Substitutions in a nanobody designed against immunity protein Imm1

The target is immunity protein Imm1 from Pseudonocardiaceae.

Target sequence: MTLVAAVPTFRDGVPGGETVDVTNDEDVTRLVELLAQPWADTGSIQTDDAVLDVHVHDRWGYLLYSGEGGYLVTDGDPDSPAVPSEVGFPAGSGLPVERITGALREFVRTRRLPSAVQWRDAG

Starting nanobody, numbered sequentially along the chain: QLQLVESGGGLVQAGGSLRLSCTASGSYNFMGWFRQGPGKEREFVASIAWAKSIPYYVDSVKGRFTISRDNAKNTLYLQMNSLKSEDTAVYYCAALVFSGGQWEDHWGKGTRVTVSS

Modelled complex:
């Protein structure tokens, strides 16, 4: 089954939504590049059993997992800022974007909670 | 079902100010303001990239209108200063939601702003 990522966007200030097919590592790279755009907001990838929310800002990447195993956020660098979105990533939950890219690739391959990063209870 | 409720419209003299509010009853991926003036098509006014806190405005309101949000109240605001007659319109709050594999628009019923000279 093909996974899709949903990304809210503000191209030229016009609100919209984009859908990105995510089947391989190159697709994850393109997704992260999209998410890094100043006009892109927090995206999500949904499987039958889980939702992975993903945010990229500057050098920081953030993941929130909802599924089997819990409601978990990346346990990240204490210097990473909070993301005050509806999803809400607390301060200290950000990792270098390269780290969350690797975790995204693992999620796409396995459809399970990535082991490439550490997690903590999101609430 | 996501519900959007606008408030704060009214009659105001040119040069005056109004503050619009839009409260959402549920989850959404983002929200923004649109307006429709007499005999015109609906146009984008303002939105804010939620996670990155980057506001976007149509050129005609830039420097006069300020968008903001209160996540605790699930409410989007539009502060409208230095109002002009051409700002007369019904102002709509809109939200985008990704559900069931697709993007869906949700619209409030609108709040009327009338700017008199």
């Amino acid at each position: 089954m093909t996974l899709v990522a949903a990304v809210p966007t503000f191209r030229d200030g016009v609100p919209g939504g984009e859908t990105v097919d995510v089947t391989n590592d190159e697709d994850v790279t393109r997704l992260v590049e999209l998410l890094a755009q100043p006009w892109a907001d927090t995206g999500s990838i949904q499987t039958d059993d889980a939702v992975l929310d993903v945010h990229v800002h500057d050098r920081w990447g953030y993941l929130l997992y909802s599924g089997e195993g819990g409601y978990l956020v990346t346990d990240g660098d204490p210097d990473s800022p909070a993301v005050p979105s509806e999803v809400g990533f607390p301060a200290g939950s950000g990792l270098p974007v390269e780290r969350i890219t690797g975790a995204l690739r693992e999620f796409v391959r396995t459809r399970r909670l990535p082991s490439a990063v550490q997690w903590r209870d999101a609430g | 079902q996501l519900q959007l409720v606008e408030s704060g419209g009214g009659l105001v003299q040119a040069g005056g100010s109004l503050r619009l509010s839009c409260t959402a009853s549920g989850s959404y991926n983002f929200m923004g303001w649109f307006r429709q003036g007499p005999g015109k098509e609906r146009e984008f006014v303002a939105s804010i990239a939620w996670a990155k806190s980057i506001p976007y405005y149509v050129d005609s309101v830039k420097g006069r209108f300020t968008i903001s949000r209160d996540n605790a109240k699930n409410t989007l605001y539009l502060q409208m200063n230095s109002l002009k007659s051409e700002d007369t319109a019904v102002y709509y709050c809109a939200a985008l939601v990704f559900s069931g594999g697709q993007w869906e628009d949700h619209w409030g019923k609108g709040t009327r702003v009338t700017v008199s000279s």

All structures and binding effects here are computed predictions, not experimental measurements.

1. Problem: With the starting nanobody as the template, what does Trp50Ser/Ala51Ser do? Solution: Predicted affinity falls. Both positions lie in the binder's second binding loop, CDR2, where the pair removes a large indole ring and adds two hydroxyls. Losing aromatic surface could be costly, but neither design has a reliably modelled complex, and the two substitutions cannot be judged separately.

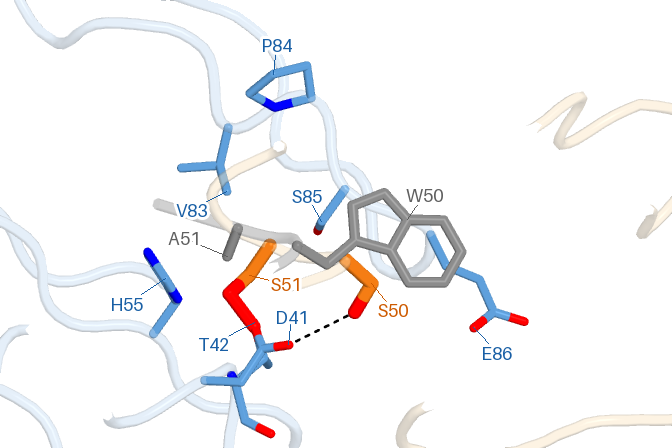
Trp50Ser/Ala51Ser, with old side chains in gray, new ones in orange, and target residues including Asp41, Pro84 and Ser85 in blue. Dashes in these pictures mark polar contacts in a single prediction; the text follows the consensus of the predictions, so the two can differ.

2. Problem: How does Phe30Lys, in the binder's CDR1, compare with the template? Solution: It is predicted to diminish binding. A flat, nonpolar ring gives way to a flexible chain with a positive charge. Such a charge is expensive to bury without a partner, which is one possible cause, though the binding arrangement is too uncertain to tell.

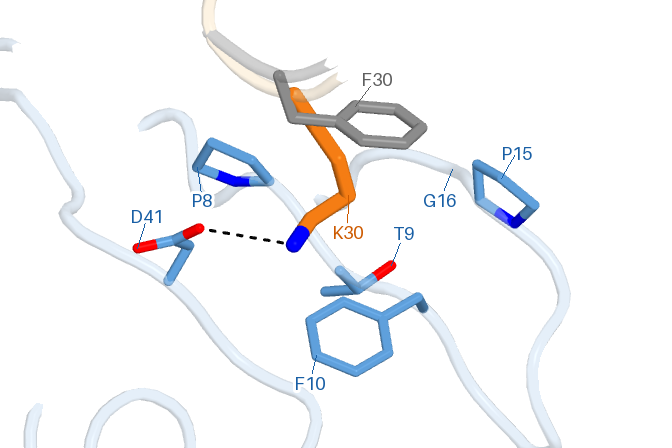
Phe30Lys with target residues Pro8, Thr9, Phe10, Pro15 and Gly16.

3. Problem: What is the effect of Tyr28Trp, in the same loop? Solution: Predicted affinity is essentially unchanged, and the template keeps Tyr28. The side chain stays aromatic while growing and losing its hydroxyl. No dependable contacts are available for either ring to explain this tolerance.

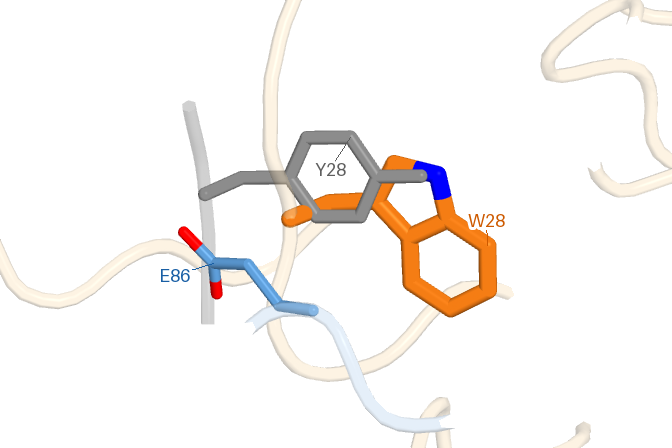
Tyr28Trp with target residue Glu86.

4. Problem: What happens with Ile48Phe, at the start of the binder's CDR2? Solution: The substitution is predicted to be harmless, but it brings no gain and is not kept. The isoleucine's contacts are uncertain, and the phenylalanine makes no consistent contact with Imm1. This suggests that the extra bulk lies outside the interface.

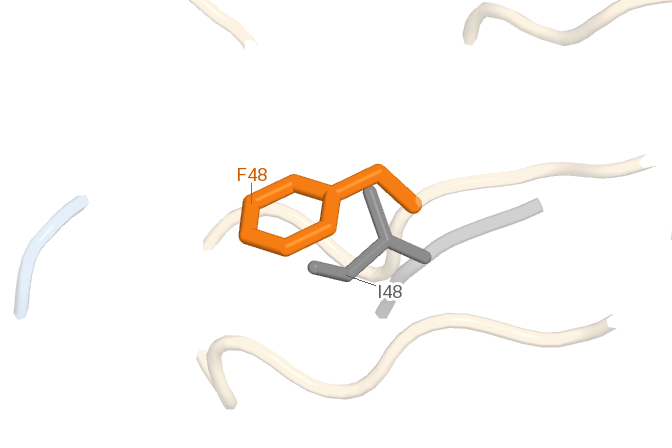
Ile48Phe, with no target residue near enough to be drawn.

5. Problem: How does the variant Asn29Arg/Trp103Gln fare? Solution: Its predicted affinity decreases. The binder gains a long, charged side chain in CDR1 and trades an indole for a smaller, polar amide in CDR3. Either change could be responsible, and neither the template nor the variant is placed on the target firmly enough to decide.

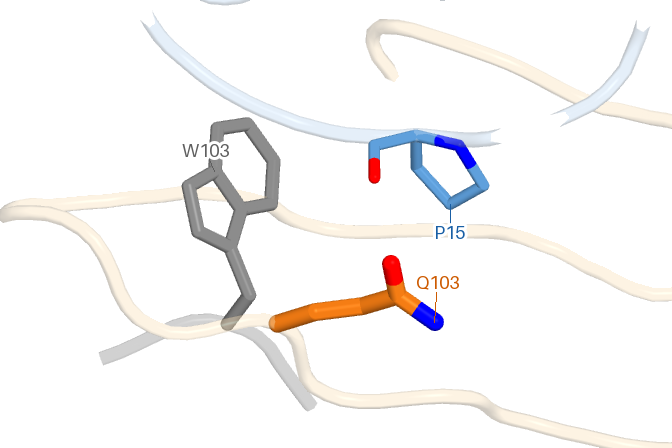
Trp103Gln with target Pro15, the old binder laid onto the new pose.

6. Problem: What does Trp103Phe do on its own? Solution: It is predicted to be harmful. Phenylalanine keeps this binder position aromatic but has a smaller face and no ring NH to donate a hydrogen bond. Without trustworthy contacts, the inference is only that an aromatic ring as such is not enough here.

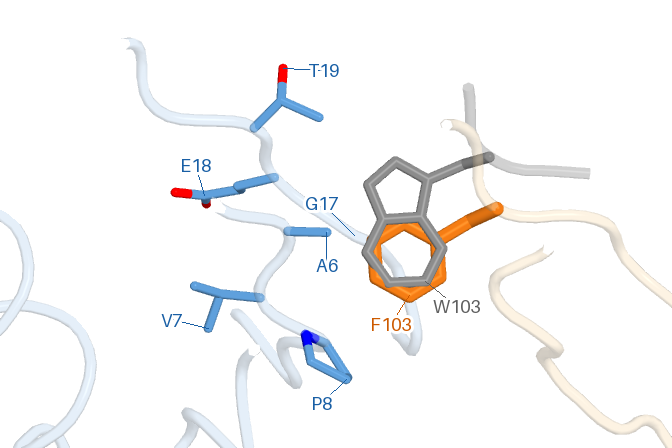
Trp103Phe with target residues Ala6 to Pro8 and Gly17 to Thr19.

7. Problem: What follows from Leu96Val, near the start of the binder's CDR3? Solution: Predicted affinity falls. Valine is also hydrophobic, but it is one carbon shorter and branches closer to the backbone. Reduced reach may matter, although the models of both complexes are too uncertain to show it.

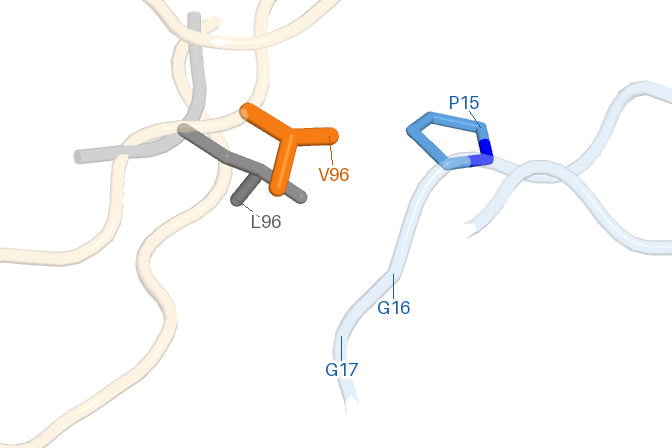
Leu96Val with target residues Pro15, Gly16 and Gly17.

8. Problem: How does Ser47Ile/Ala51Leu compare with the template? Solution: The pair is predicted to diminish binding. Two small binder residues, one just before CDR2 and one within it, become bulky and hydrophobic, and a hydroxyl disappears. Crowding or a lost hydrogen bond is plausible, but there is no reliable geometry to assign the cost to either site.

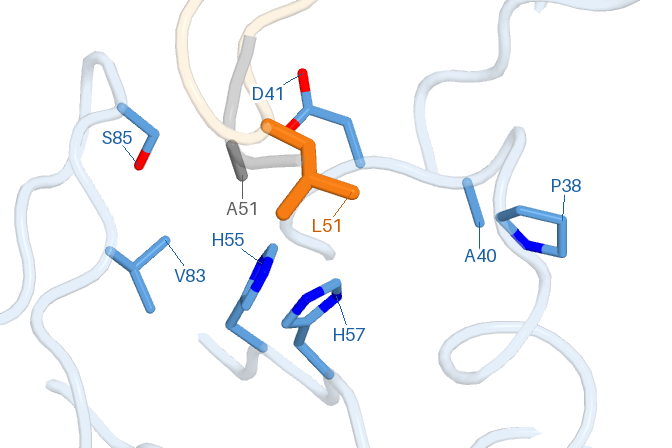
Ala51Leu with target residues including Asp41, His55 and His57.

9. Problem: What is the result of Phe98Leu in the binder's CDR3? Solution: Predicted affinity decreases, so the starting nanobody remains the template. Leucine preserves nonpolar character while giving up the broad, flat ring. Size or shape may therefore count here, though neither design yields contacts firm enough to confirm it.

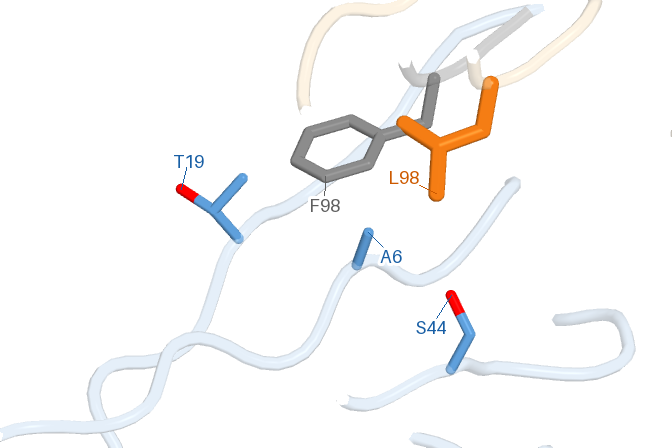
Phe98Leu with target residues Ala6, Thr19 and Ser44.

10. Problem: What does Phe30Asn/Ala51Ser do? Solution: Predicted affinity rises sharply, and this variant becomes the template. Where the complex was uncertain, it is now well defined. Binder Asn30 rests against target Pro8, Phe10 and Pro15 and hydrogen-bonds to the backbone of Thr9 and Gly16, while binder Ser51 hydrogen-bonds to target Asp41. A short amide can both donate to and accept from exposed backbone, and a hydroxyl is a natural partner for aspartate. Both substitutions look useful, but they arrive together and neither can claim the gain alone.

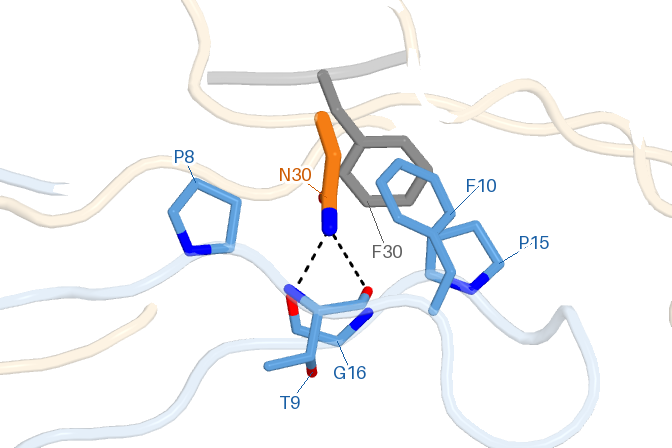
Phe30Asn with target residues Pro8, Thr9, Phe10, Pro15 and Gly16.

11. Problem: How does the new template respond to Asn30Gln? Solution: Predicted affinity falls steeply. Glutamine retains the hydrogen bonds to the backbone of target Thr9 and Gly16 and still meets Phe10 and Pro15, but it no longer lies against Pro8. Binder Asn29 also loses target Pro8, and binder Phe44 loses target Val14. The extra methylene probably lets the amide reach the same partners only by disturbing the surrounding fit.

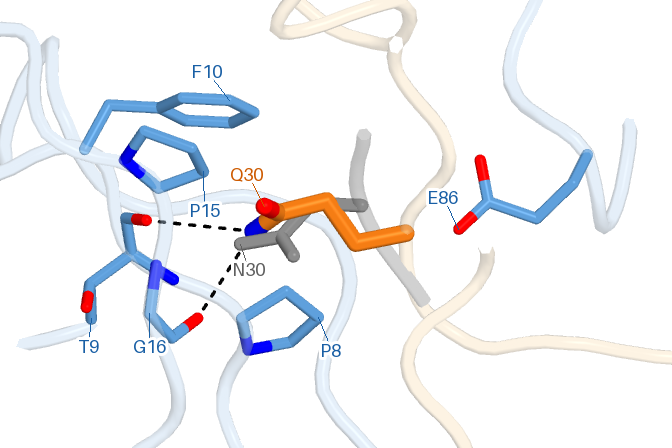
Asn30Gln with target residues including Pro8, Thr9, Phe10 and Gly16.

12. Problem: What is the effect of Ile54Trp/Trp103Ala? Solution: It is predicted to be very harmful. In the template, binder Ile54 touches target Pro38. Binder Trp103 spreads over target Ala6, Val7, Pro8, Gly17 and Glu18, with hydrogen bonds to the Glu18 backbone and to Thr19. The variant has no dependable placement on Imm1. A methyl group could hardly replace that coverage of two strands, but the added bulk at position 54 may contribute too.

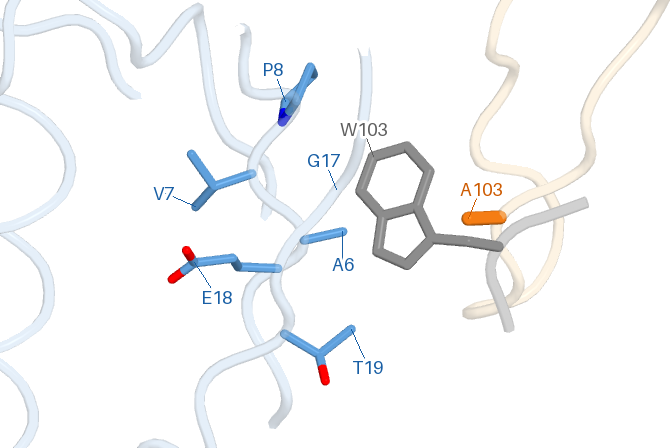
Trp103Ala with target residues Ala6 to Pro8 and Gly17 to Thr19.

13. Problem: How does Ala49Trp/Lys52Tyr, in the binder's CDR2, fare? Solution: Predicted affinity decreases greatly. Binder Lys52 hydrogen-bonds to the backbone of target Leu35, Gln37, Ala40 and Val56 and lies along Pro38, His55 and His57, whereas tyrosine only grazes the histidines. Binder Trp49 keeps alanine's contact with target Phe10 and adds Trp39 and a hydrogen bond to Asp41, and binder Phe98 picks up target Val4. However, binder Asn30 loses target Pro8 and its bond to Thr9, and binder Phe34 loses target Pro15. The new contacts apparently cannot repay these losses, whichever substitution causes more of them.

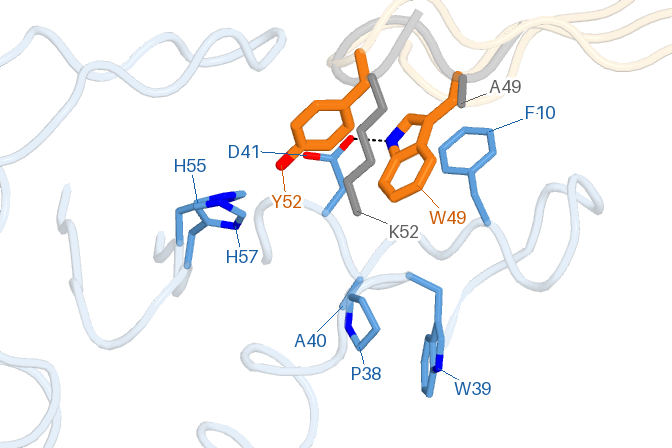
Ala49Trp/Lys52Tyr with target Phe10, Trp39, Asp41, His55 and His57, the old binder laid onto the new pose.

14. Problem: What happens with Tyr28Met/Lys52Asp? Solution: The variant is predicted to diminish binding. Binder position 28 only brushes target Glu86 with either side chain. Asp52 holds none of the lysine's contacts, binder Ile54 and Tyr56 lose their contacts with target Pro38, and binder Asn29 loses target Pro8. Backbone carbonyls suit a long, positive hydrogen-bond donor much better than a short carboxylate, so position 52 is the likelier cause, although this pair does not isolate it.

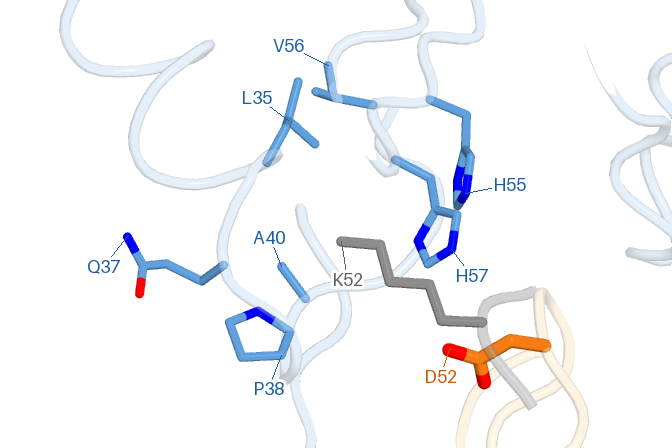
Lys52Asp with target residues including Leu35, Gln37, Pro38, Ala40 and Val56.

15. Problem: What does Gly101Leu do in the binder's CDR3? Solution: Predicted affinity stays about level, and the template keeps glycine. Gly101 has no persistent contact with Imm1, and leucine only just reaches target Val4. So glancing a contact probably buries too little nonpolar surface to matter.

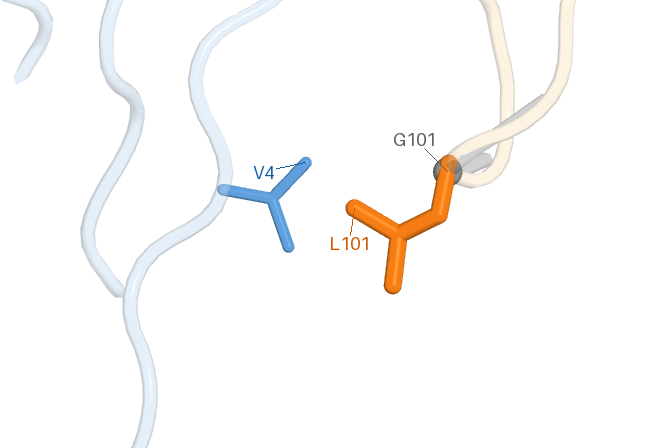
Gly101Leu with target residue Val4.

16. Problem: How does Ala49Asn compare with the template? Solution: It is predicted to boost binding and is carried into the template. Binder Ala49 meets only target Phe10. Asparagine keeps that contact, adds one with Asp41, and hydrogen-bonds to the backbone of Pro38 and Ala40. The compact amide appears to satisfy backbone groups that a methyl cannot, outweighing the loss of a hydrogen bond between binder Ser27 and target Glu86.

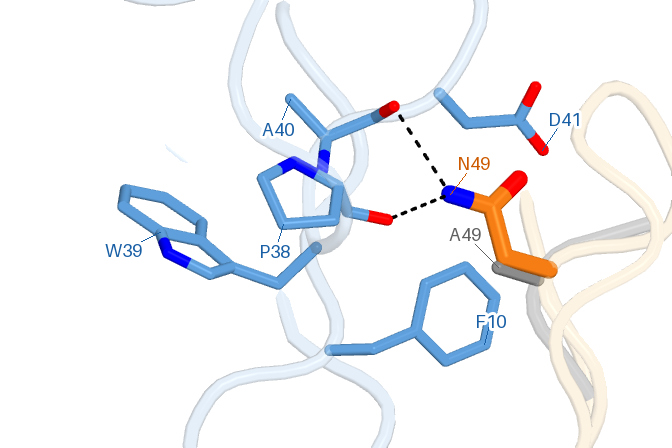
Ala49Asn with target residues Phe10 and Pro38 to Asp41.

17. Problem: What is the result of Asn49Leu/Leu96Ile? Solution: Predicted affinity falls. Binder Leu49 sits against target Phe10, Trp39, Ala40 and Asp41, but although similar to asparagine in size, it cannot make the amide's hydrogen bonds. Binder Ile96 meets target Pro15 and Gly16 just as leucine does. Elsewhere, binder Asn29 loses target Pro8, binder Asn30 its bond to target Thr9, and binder Phe98 its contact with target Thr19. The missing amide is a plausible cause, but altered branching at position 96 may also shift the fit.

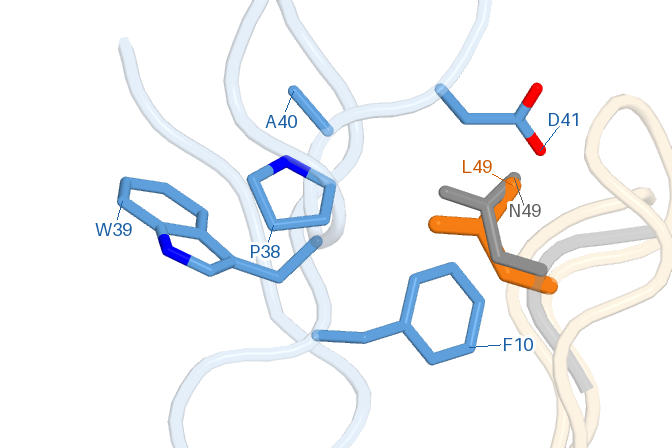
Asn49Leu with target residues Phe10 and Pro38 to Asp41.

18. Problem: What does Trp103Gln do by itself? Solution: Predicted affinity decreases sharply. In the template, binder Trp103 covers target Ala6 to Pro8, Gly17 and Glu18, and hydrogen-bonds to the Glu18 backbone and Thr19. With glutamine, the complex can no longer be modelled reliably. Because glutamine can still form hydrogen bonds, this single substitution suggests that the indole's broad, rigid surface is central to its role.

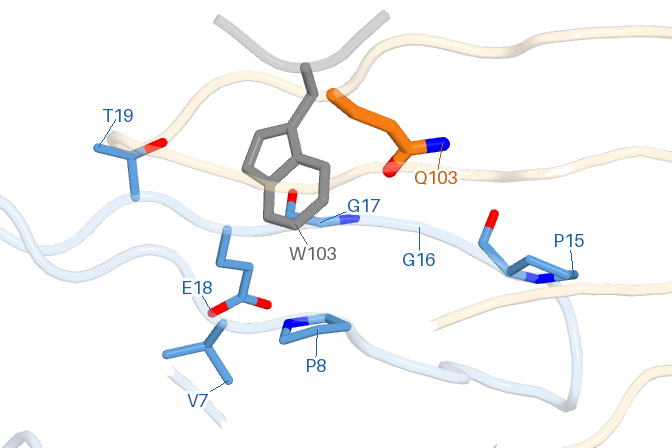
Trp103Gln with target Val7, Pro8 and Pro15 to Thr19, the variant laid onto the earlier design's pose.

The best design overall is variant 16, which carries Phe30Asn/Ala49Asn/Ala51Ser and has far higher predicted affinity than the starting nanobody.

Its sequence: QLQLVESGGGLVQAGGSLRLSCTASGSYNNMGWFRQGPGKEREFVASINWSKSIPYYVDSVKGRFTISRDNAKNTLYLQMNSLKSEDTAVYYCAALVFSGGQWEDHWGKGTRVTVSS

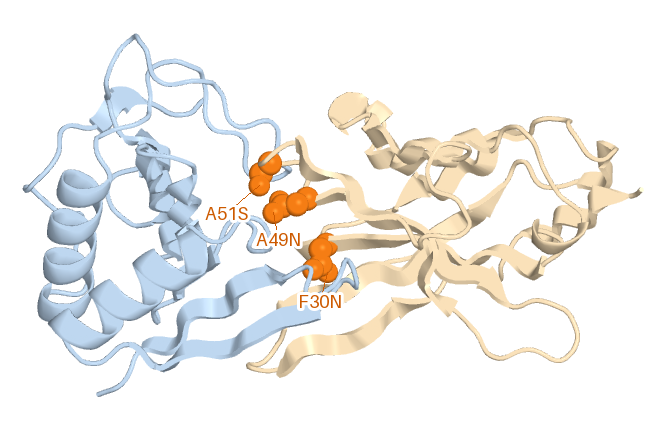
The whole final complex, with the target in pale blue, the binder in pale orange and the side chains of Phe30Asn/Ala49Asn/Ala51Ser as orange spheres.

Against Imm1, the predictions favor polar side chains of the proper length to reach the target's exposed backbone. Binder Asn30 serves target Thr9 and Gly16, binder Asn49 serves target Pro38 and Ala40, and the long, positive binder Lys52 reaches target Leu35, Gln37, Ala40 and Val56. A small hydroxyl at binder position 51 suits target Asp41, though its separate contribution is untested.

They also favor broad nonpolar contact along the target's strands, above all from binder Trp103. Binder Leu96, on target Pro15 and Gly16, and binder Phe98, on target Ala6 and Thr19, are preferred to the smaller residues tried. Binder Phe34 and Phe44 cover target Val14 and Pro15, and binder Trp50 meets target Pro84 and Ser85, although none of these three is varied alone.

The predictions argue against replacing binder Trp103, lengthening Asn30 even by one carbon, or putting lysine at position 30. Paired substitutions that remove Lys52 or Asn49 also lower predicted affinity, while the larger side chains tried at binder positions 28, 48 and 101 bring no predicted gain.